Minibinder substitutions against cytidylate kinase

The target was cytidylate kinase from Rhodospirillales, an enzyme that phosphorylates CMP. Its site spanned several helices and nearby loops, with aromatic side chains set among charged ones.

Target sequence: MTNILNVISAMAEVAAVTTDGSLLTPKQPVVTISRDYGSGGDVIATRLAQRLGLSVYDDEILRAMALRLKEDPAVVRQLDEGLGRAKDMWLYRLFSGKEVGFDAYRDTLIKLIMSLGRLGGVIVGRGAHLILADARALRIRIIGTPTVCAARMAAEGHGTYEEQLVKARETNHRRERFVHDMFGAHLADVHQYDVIINTDRMDDFEDAVEMLVLMAEAVHNGRMLGLKKPEAAQ

Starting binder, 76 residues: MIKKLSKKELSKKEDEFFKFVKENPDVEFDEDFDRFVFLYGQTMSIDDEKKRKDLQKRFKELIEANPLFKEFIKKQ

In silico complex, binder last:
């Protein structure tokens, strides 16, 4: 279980240290996971984080951190200072140069996820794959058809198949609307991800997790992705 | 319906919603929570009438689908 106050303190410390231009080299591996309801994406995220020695930042944790940050303007200022002018460039790229209306919560969420992109971790949902598109991060999408996902969730005791099918369709649609409304993007656009895994035919995810561990380590070590490396400090 | 608000007034409205959320600790948060915060702020800040009407329609649909958000709006 991640202690939110300890993570906020660690983010503030990393932001203060990296203001000198080490912008794209995270302290630990960074992974983003976008997933369909019942596709096994949350299990994969947990197992991947365990293998890499990373924290998982899921919906509940990201919400709690964003709310805590809104209550502590000193920490928010420290994160802003650490992100510096890179934040402005990332926001410009994220919204394709279009001007968008003010939203203090979305701004805080974006700053939080950018800061996690320097600290390291497995970040689940919330458009993190878009926010961190220019960062050294492996961007993963886990997909599944609603009927297969509903059957899996029902077999795991989460309700009847019919209830789970409704939930899968509603949740997947809700996630699509989120990405569209918040970022002007389409969640299902395959070009947003470095790897896409369809779990419809999988009965366990361990081999997929092993593959993703190798990819996340390679990306962290400057391999696999042709990302621009920051210049070395002198 | 909703008057245009300054950035400071919008932030205050967000704070009121988050206070309401803290008073309801069993609330499950999902993507509709973030969408609510965003659409609530946008309907109160966007100058373009066509965009604002579209956002207001989406906001109303979101509220009608979510009893917690409907309850919060009734208290305003």

At the start, binder helix 1 faced target K70, F102 and Y105, while helix 2 and the preceding loop reached target R126 and the helix bearing R174 to M182. All structures and binding outcomes here were computed, not measured. Each mutant was compared with the parent, the best design up to that point.

1. F38L was predicted to be neutral for binding, and the parent was kept. In helix 2, leucine met the same target residues as phenylalanine (D103, R106, D181 and M182), suggesting that an aliphatic side chain could stand in for the ring. Binder Q42 lost its hydrogen bond to the target F102 backbone, while the binder F29 backbone gained one to target R63.

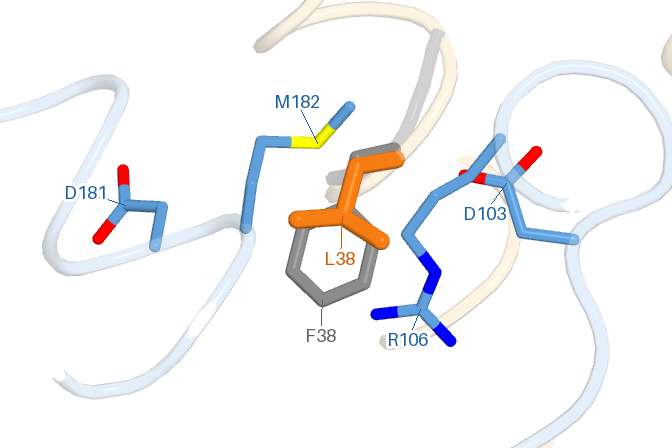
F38L with target D103, R106, D181 and M182, showing the old side chain in gray, the new one in orange and target residues in blue. In every panel, a dashed line is a polar contact in that particular model; the text follows the consensus of the predictions, so the two can differ.

2. For V21L, the computed verdict was an equivalent binder. Neither valine nor leucine at this helix 1 position kept a steady hold on the target, which may be why the extra carbon mattered little. The substitution was not carried forward.

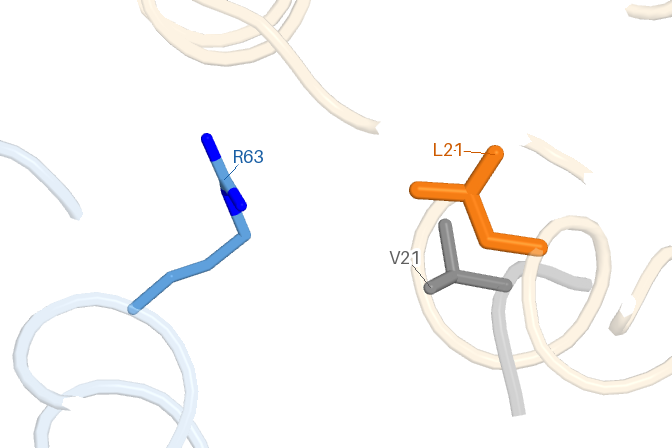
V21L with target R63.

3. E31A/R35W weakened predicted binding and was dropped. In the parent, loop residue E31 formed a salt bridge with target R175, and R35 in helix 2 formed another with target D181. The mutant removed both charges and could not be placed reliably on the target. The two effects could not be separated.

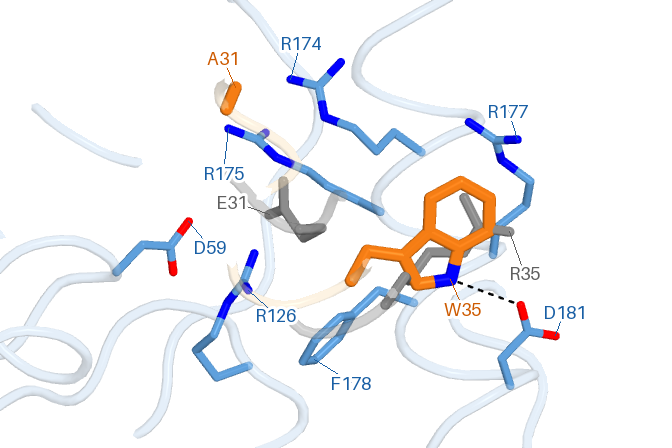
E31A/R35W with target D59, R126, R174, R175, R177, F178 and D181.

4. D34E was unfavorable for predicted binding, so the parent stayed. Binder D34, in helix 2, had hydrogen-bonded to target Y105 and paired with target R126, close against F178. Glutamate kept the charge but gave no dependable model of the complex, hinting that its extra length was hard to accommodate.

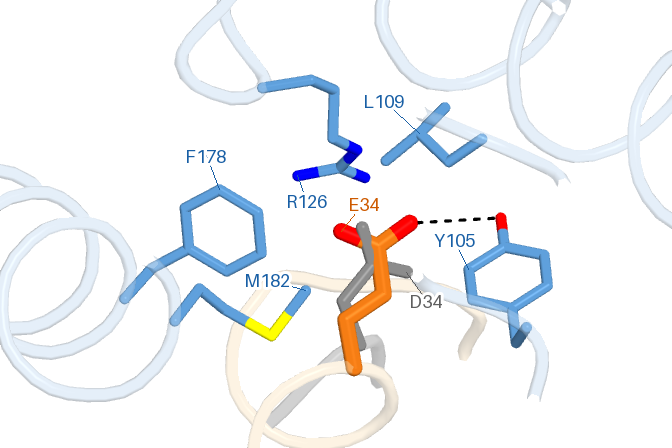
D34E with target Y105, R126 and F178.

5. R35Y/R58K was modelled as an improved binder and became the parent. Binder R35 had paired with target D181 but sat near the positive target R177. Tyrosine lay against target R177 and F178 and hydrogen-bonded to D181, plausibly keeping a polar link without the repulsion. In helix 3, binder K58 preserved the salt bridge to target D181. The binder shifted, and its E14 and D15 lost their bridges to target K70. This mutant alone could not assign the credit.

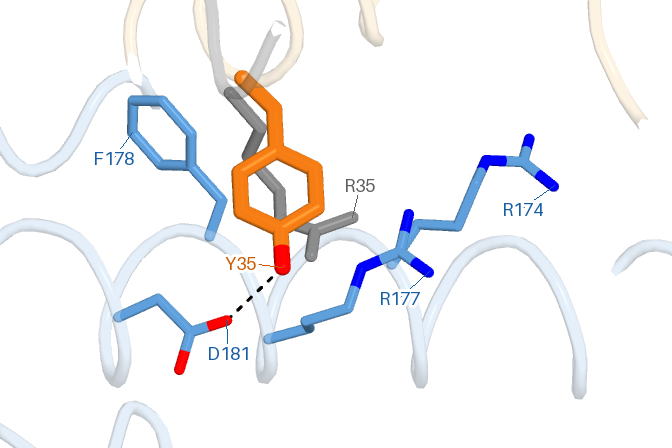
R35Y with target R174, R177, F178 and D181.

6. D32E reduced the computed binding and was discarded. At the start of helix 2, either acid formed a salt bridge with target R174, so the local contacts did not explain the result. Elsewhere, binder F33 lost contact with target Y105, and the binder E31 backbone lost its hydrogen bond to target R126.

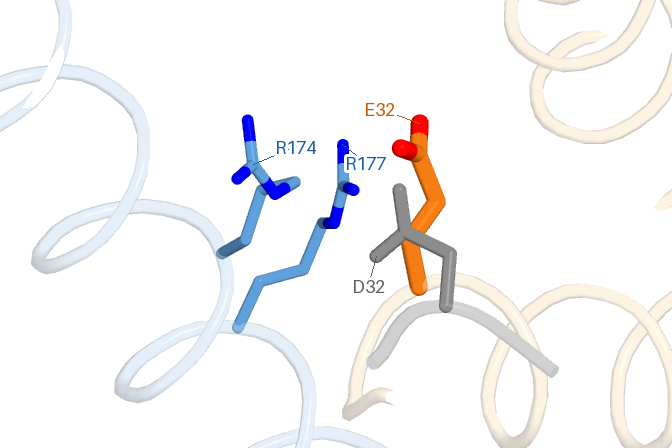
D32E with target R174 and R177.

7. G41L was predicted to be favorable for binding and was carried forward. The glycine in helix 2 had only grazed target G101 and F102, whereas leucine rested against target F102 and D103, probably filling unused space beside the aromatic ring. Binder E14 also regained its salt bridge with target K70, although binder K13, E14 and V37 lost contact with target F102.

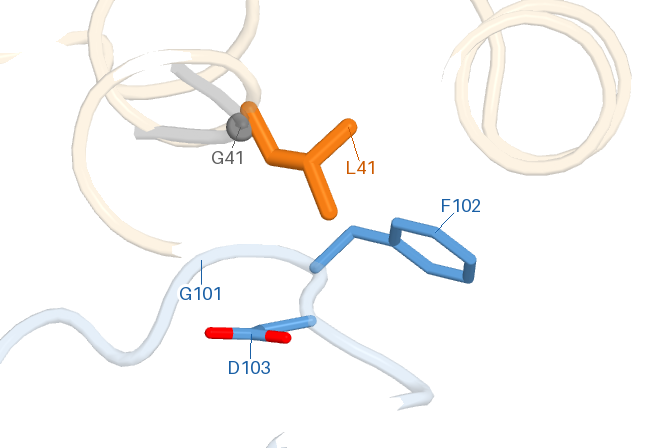
G41L with target G101, F102 and D103.

8. For E14D, the prediction was a greatly impaired binder, and the parent stood. From helix 1, E14 had paired with target K70 and hydrogen-bonded to the backbone of target A104 and Y105. The mutant's placement was uncertain. Aspartate, one carbon shorter, may have been unable to reach these partners together.

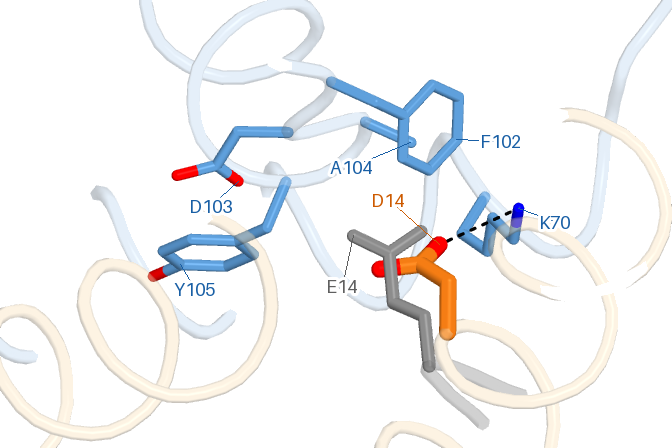
E14D with target K70, D103, A104 and Y105.

9. K7G/D34E sharply weakened modelled binding and was rejected. In helix 1, glycine gave up most of the contact that K7 had made with target F102. Binder E34 kept the bonds to target Y105 and R126 but touched target R63 instead of F178, and binder E31 lost its links to target R35, R126 and R175. D34E had already been harmful alone in an earlier parent, but the share due to K7G remained unknown.

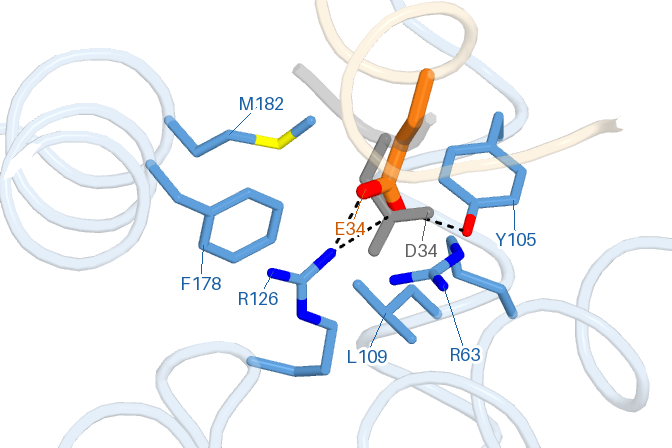
D34E with target R63, Y105, R126 and F178.

10. Q42Y was strongly unfavorable for predicted binding and was not kept. The glutamine in helix 2 had lain against target G101 and hydrogen-bonded to the target F102 backbone. No reliable arrangement emerged for tyrosine, whose rigid ring was perhaps too bulky to replace an amide beside this loop.

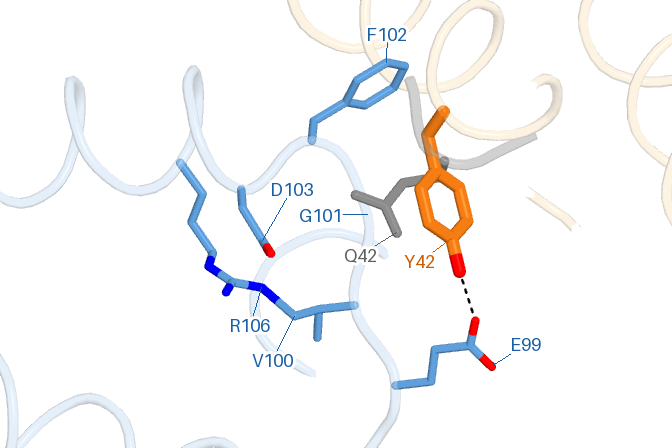
Q42Y with target E99, G101, F102, D103 and R106.

11. K7Q/E31P was computed to be a much poorer binder, leaving the parent in place. Binder K7 had touched target F102, while binder E31 had paired with target R35 and R175 and hydrogen-bonded through its backbone to target R126. Proline removed the charge and may have distorted the loop, but the mutant could not be positioned with confidence and neither substitution was tested alone.

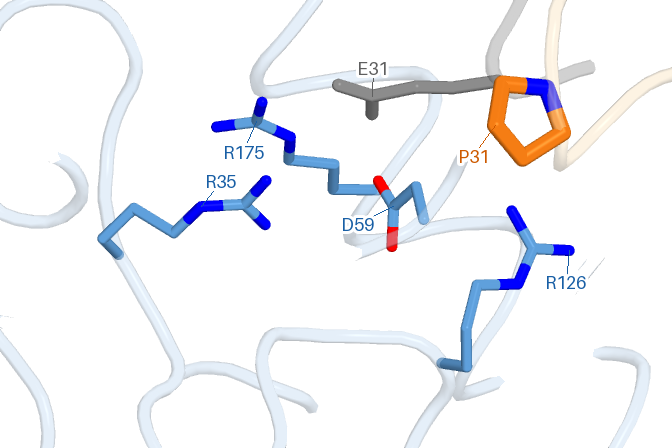
E31P with target R35, D59, R126 and R175.

12. S11K/Y35R lowered the expected binding and was set aside. In helix 1, lysine kept the serine's contact with target F102 but brought a positive charge near target K70. Arginine at binder position 35 restored the salt bridge to target D181, along with the like-charge approach to target R177. Either repulsion could have contributed.

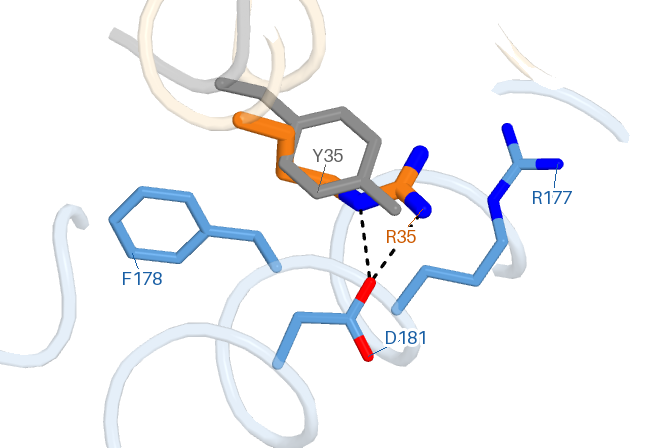
Y35R with target R177, F178 and D181.

13. Y35R alone was predicted to be unfavorable for binding, so tyrosine stayed. Arginine exchanged the hydrogen bond to target D181 for a salt bridge and again sat near target R177, while binder E31 lost its links to target R35 and R126. This reversion isolated the benefit of binder Y35, suggesting that a neutral aromatic side chain suited this patch of mixed charge better than a cation.

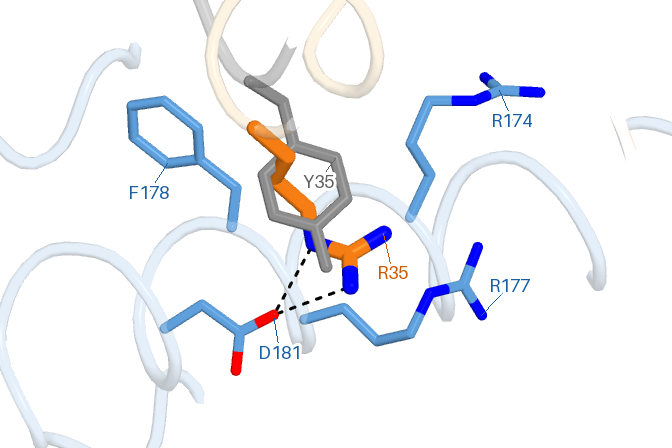
Y35R with target R174, R177, F178 and D181.

14. For L41M/D47T, the computed verdict was an improved binder, and both substitutions were kept. Methionine met target F102 and D103 as leucine had. In the loop after helix 2, threonine removed a negative charge near target E99 and added a side-chain hydrogen bond to it. Binder S45 also gained a hydrogen bond to the target F102 backbone. Relief of repulsion was a plausible cause, though methionine's flexibility may also have helped.

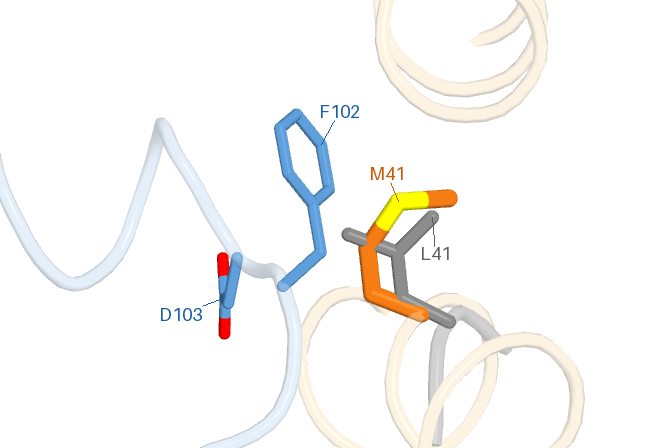
L41M with target F102 and D103.

15. F29L strengthened predicted binding and gave the new parent. In the loop before helix 2, phenylalanine had engaged target R63 through a backbone hydrogen bond, whereas leucine nestled against that residue. Binder D15 also recovered its salt bridge with target K70. The smaller side chain may have let the loop and helix 1 settle more comfortably.

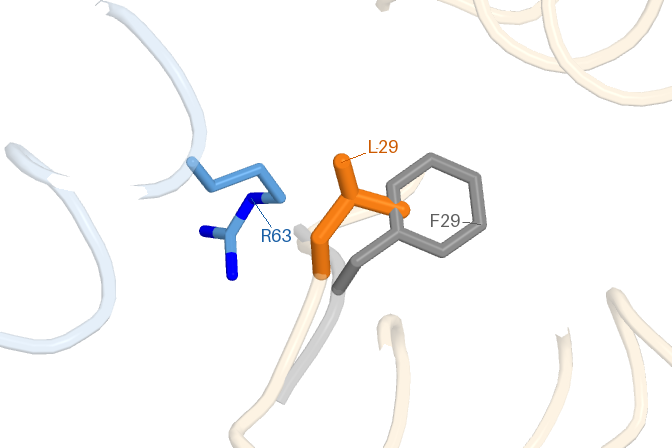
F29L with target R63.

16. L62D was highly unfavorable for modelled binding and was dropped. The leucine in helix 3 had scarcely reached target R177, and aspartate formed a salt bridge with it, so the contacts did not account for the loss. One possibility was that a charge in place of leucine disturbed the binder's own hydrophobic packing.

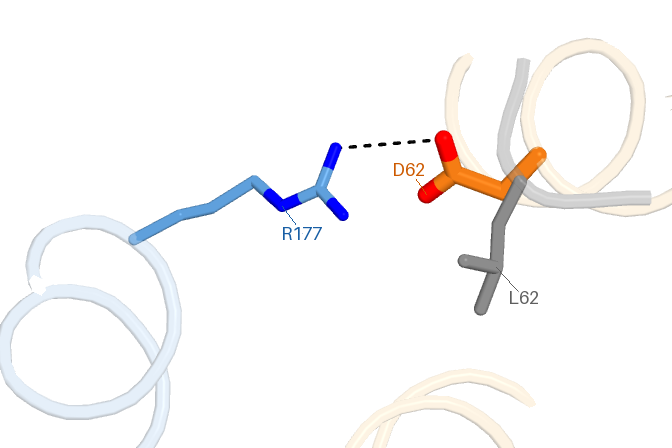
L62D with target R177.

17. D34V/T47N was predicted to be a severely impaired binder and was not adopted. Valine lacked the carboxylate with which binder D34 had paired with target R126, and asparagine replaced the threonine that had hydrogen-bonded to target E99. The modelled complex was too uncertain to show new contacts, and the loss could not be assigned to either substitution.

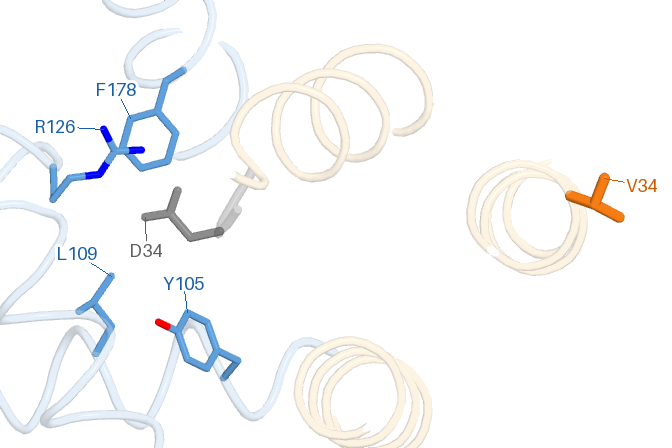
D34V, laid onto the parent's pose, with target Y105, L109, R126 and F178.

The best design was mutant 15, which carried F29L/R35Y/G41M/D47T/R58K relative to the start. Its predicted binding was far better than that of the starting design, and its interface was modelled with confidence.

Final sequence: MIKKLSKKELSKKEDEFFKFVKENPDVELDEDFDYFVFLYMQTMSITDEKKRKDLQKKFKELIEANPLFKEFIKKQ

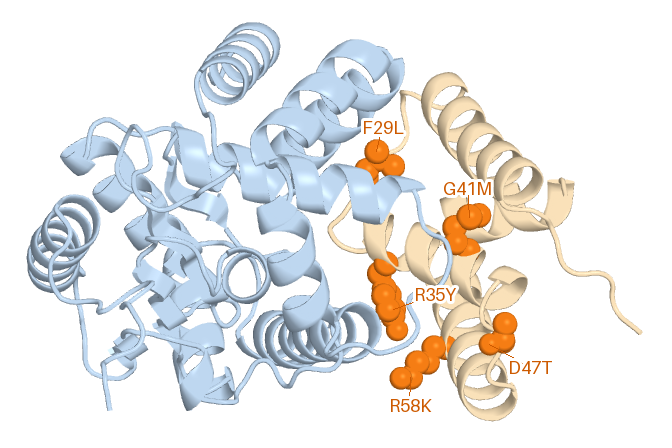
The whole final complex, with the target in pale blue, the binder in pale orange and side chains that differ from the start as orange spheres.

Overall, the predictions favored binder acids of particular lengths opposite the target's basic residues: E14 at target K70 and the A104 and Y105 backbone, D32 at target R174, and D34 at target R126. Exchanging aspartate and glutamate was unfavorable at all three positions. Binder E31 paired with target R126 and R175, and both double mutants that replaced it fared worse. Binder F18, F33 and V37 supplied hydrophobic contact with target Y105, though they were never varied.

Around these residues, the predictions favored tyrosine over arginine at binder position 35, facing target R177, F178 and D181, and leucine at binder position 29, against target R63. Along the target loop from E99 to D103, they favored a binder with a sizeable hydrophobic side chain at 41, glutamine at 42 and, tested together with M41, neutral threonine at 47. Binder position 38 accepted phenylalanine or leucine. The changes to avoid, as modelled, were altering the reach of the paired acids, putting tyrosine at 42, putting aspartate at 62 and, probably, placing like charges beside target R177 or E99.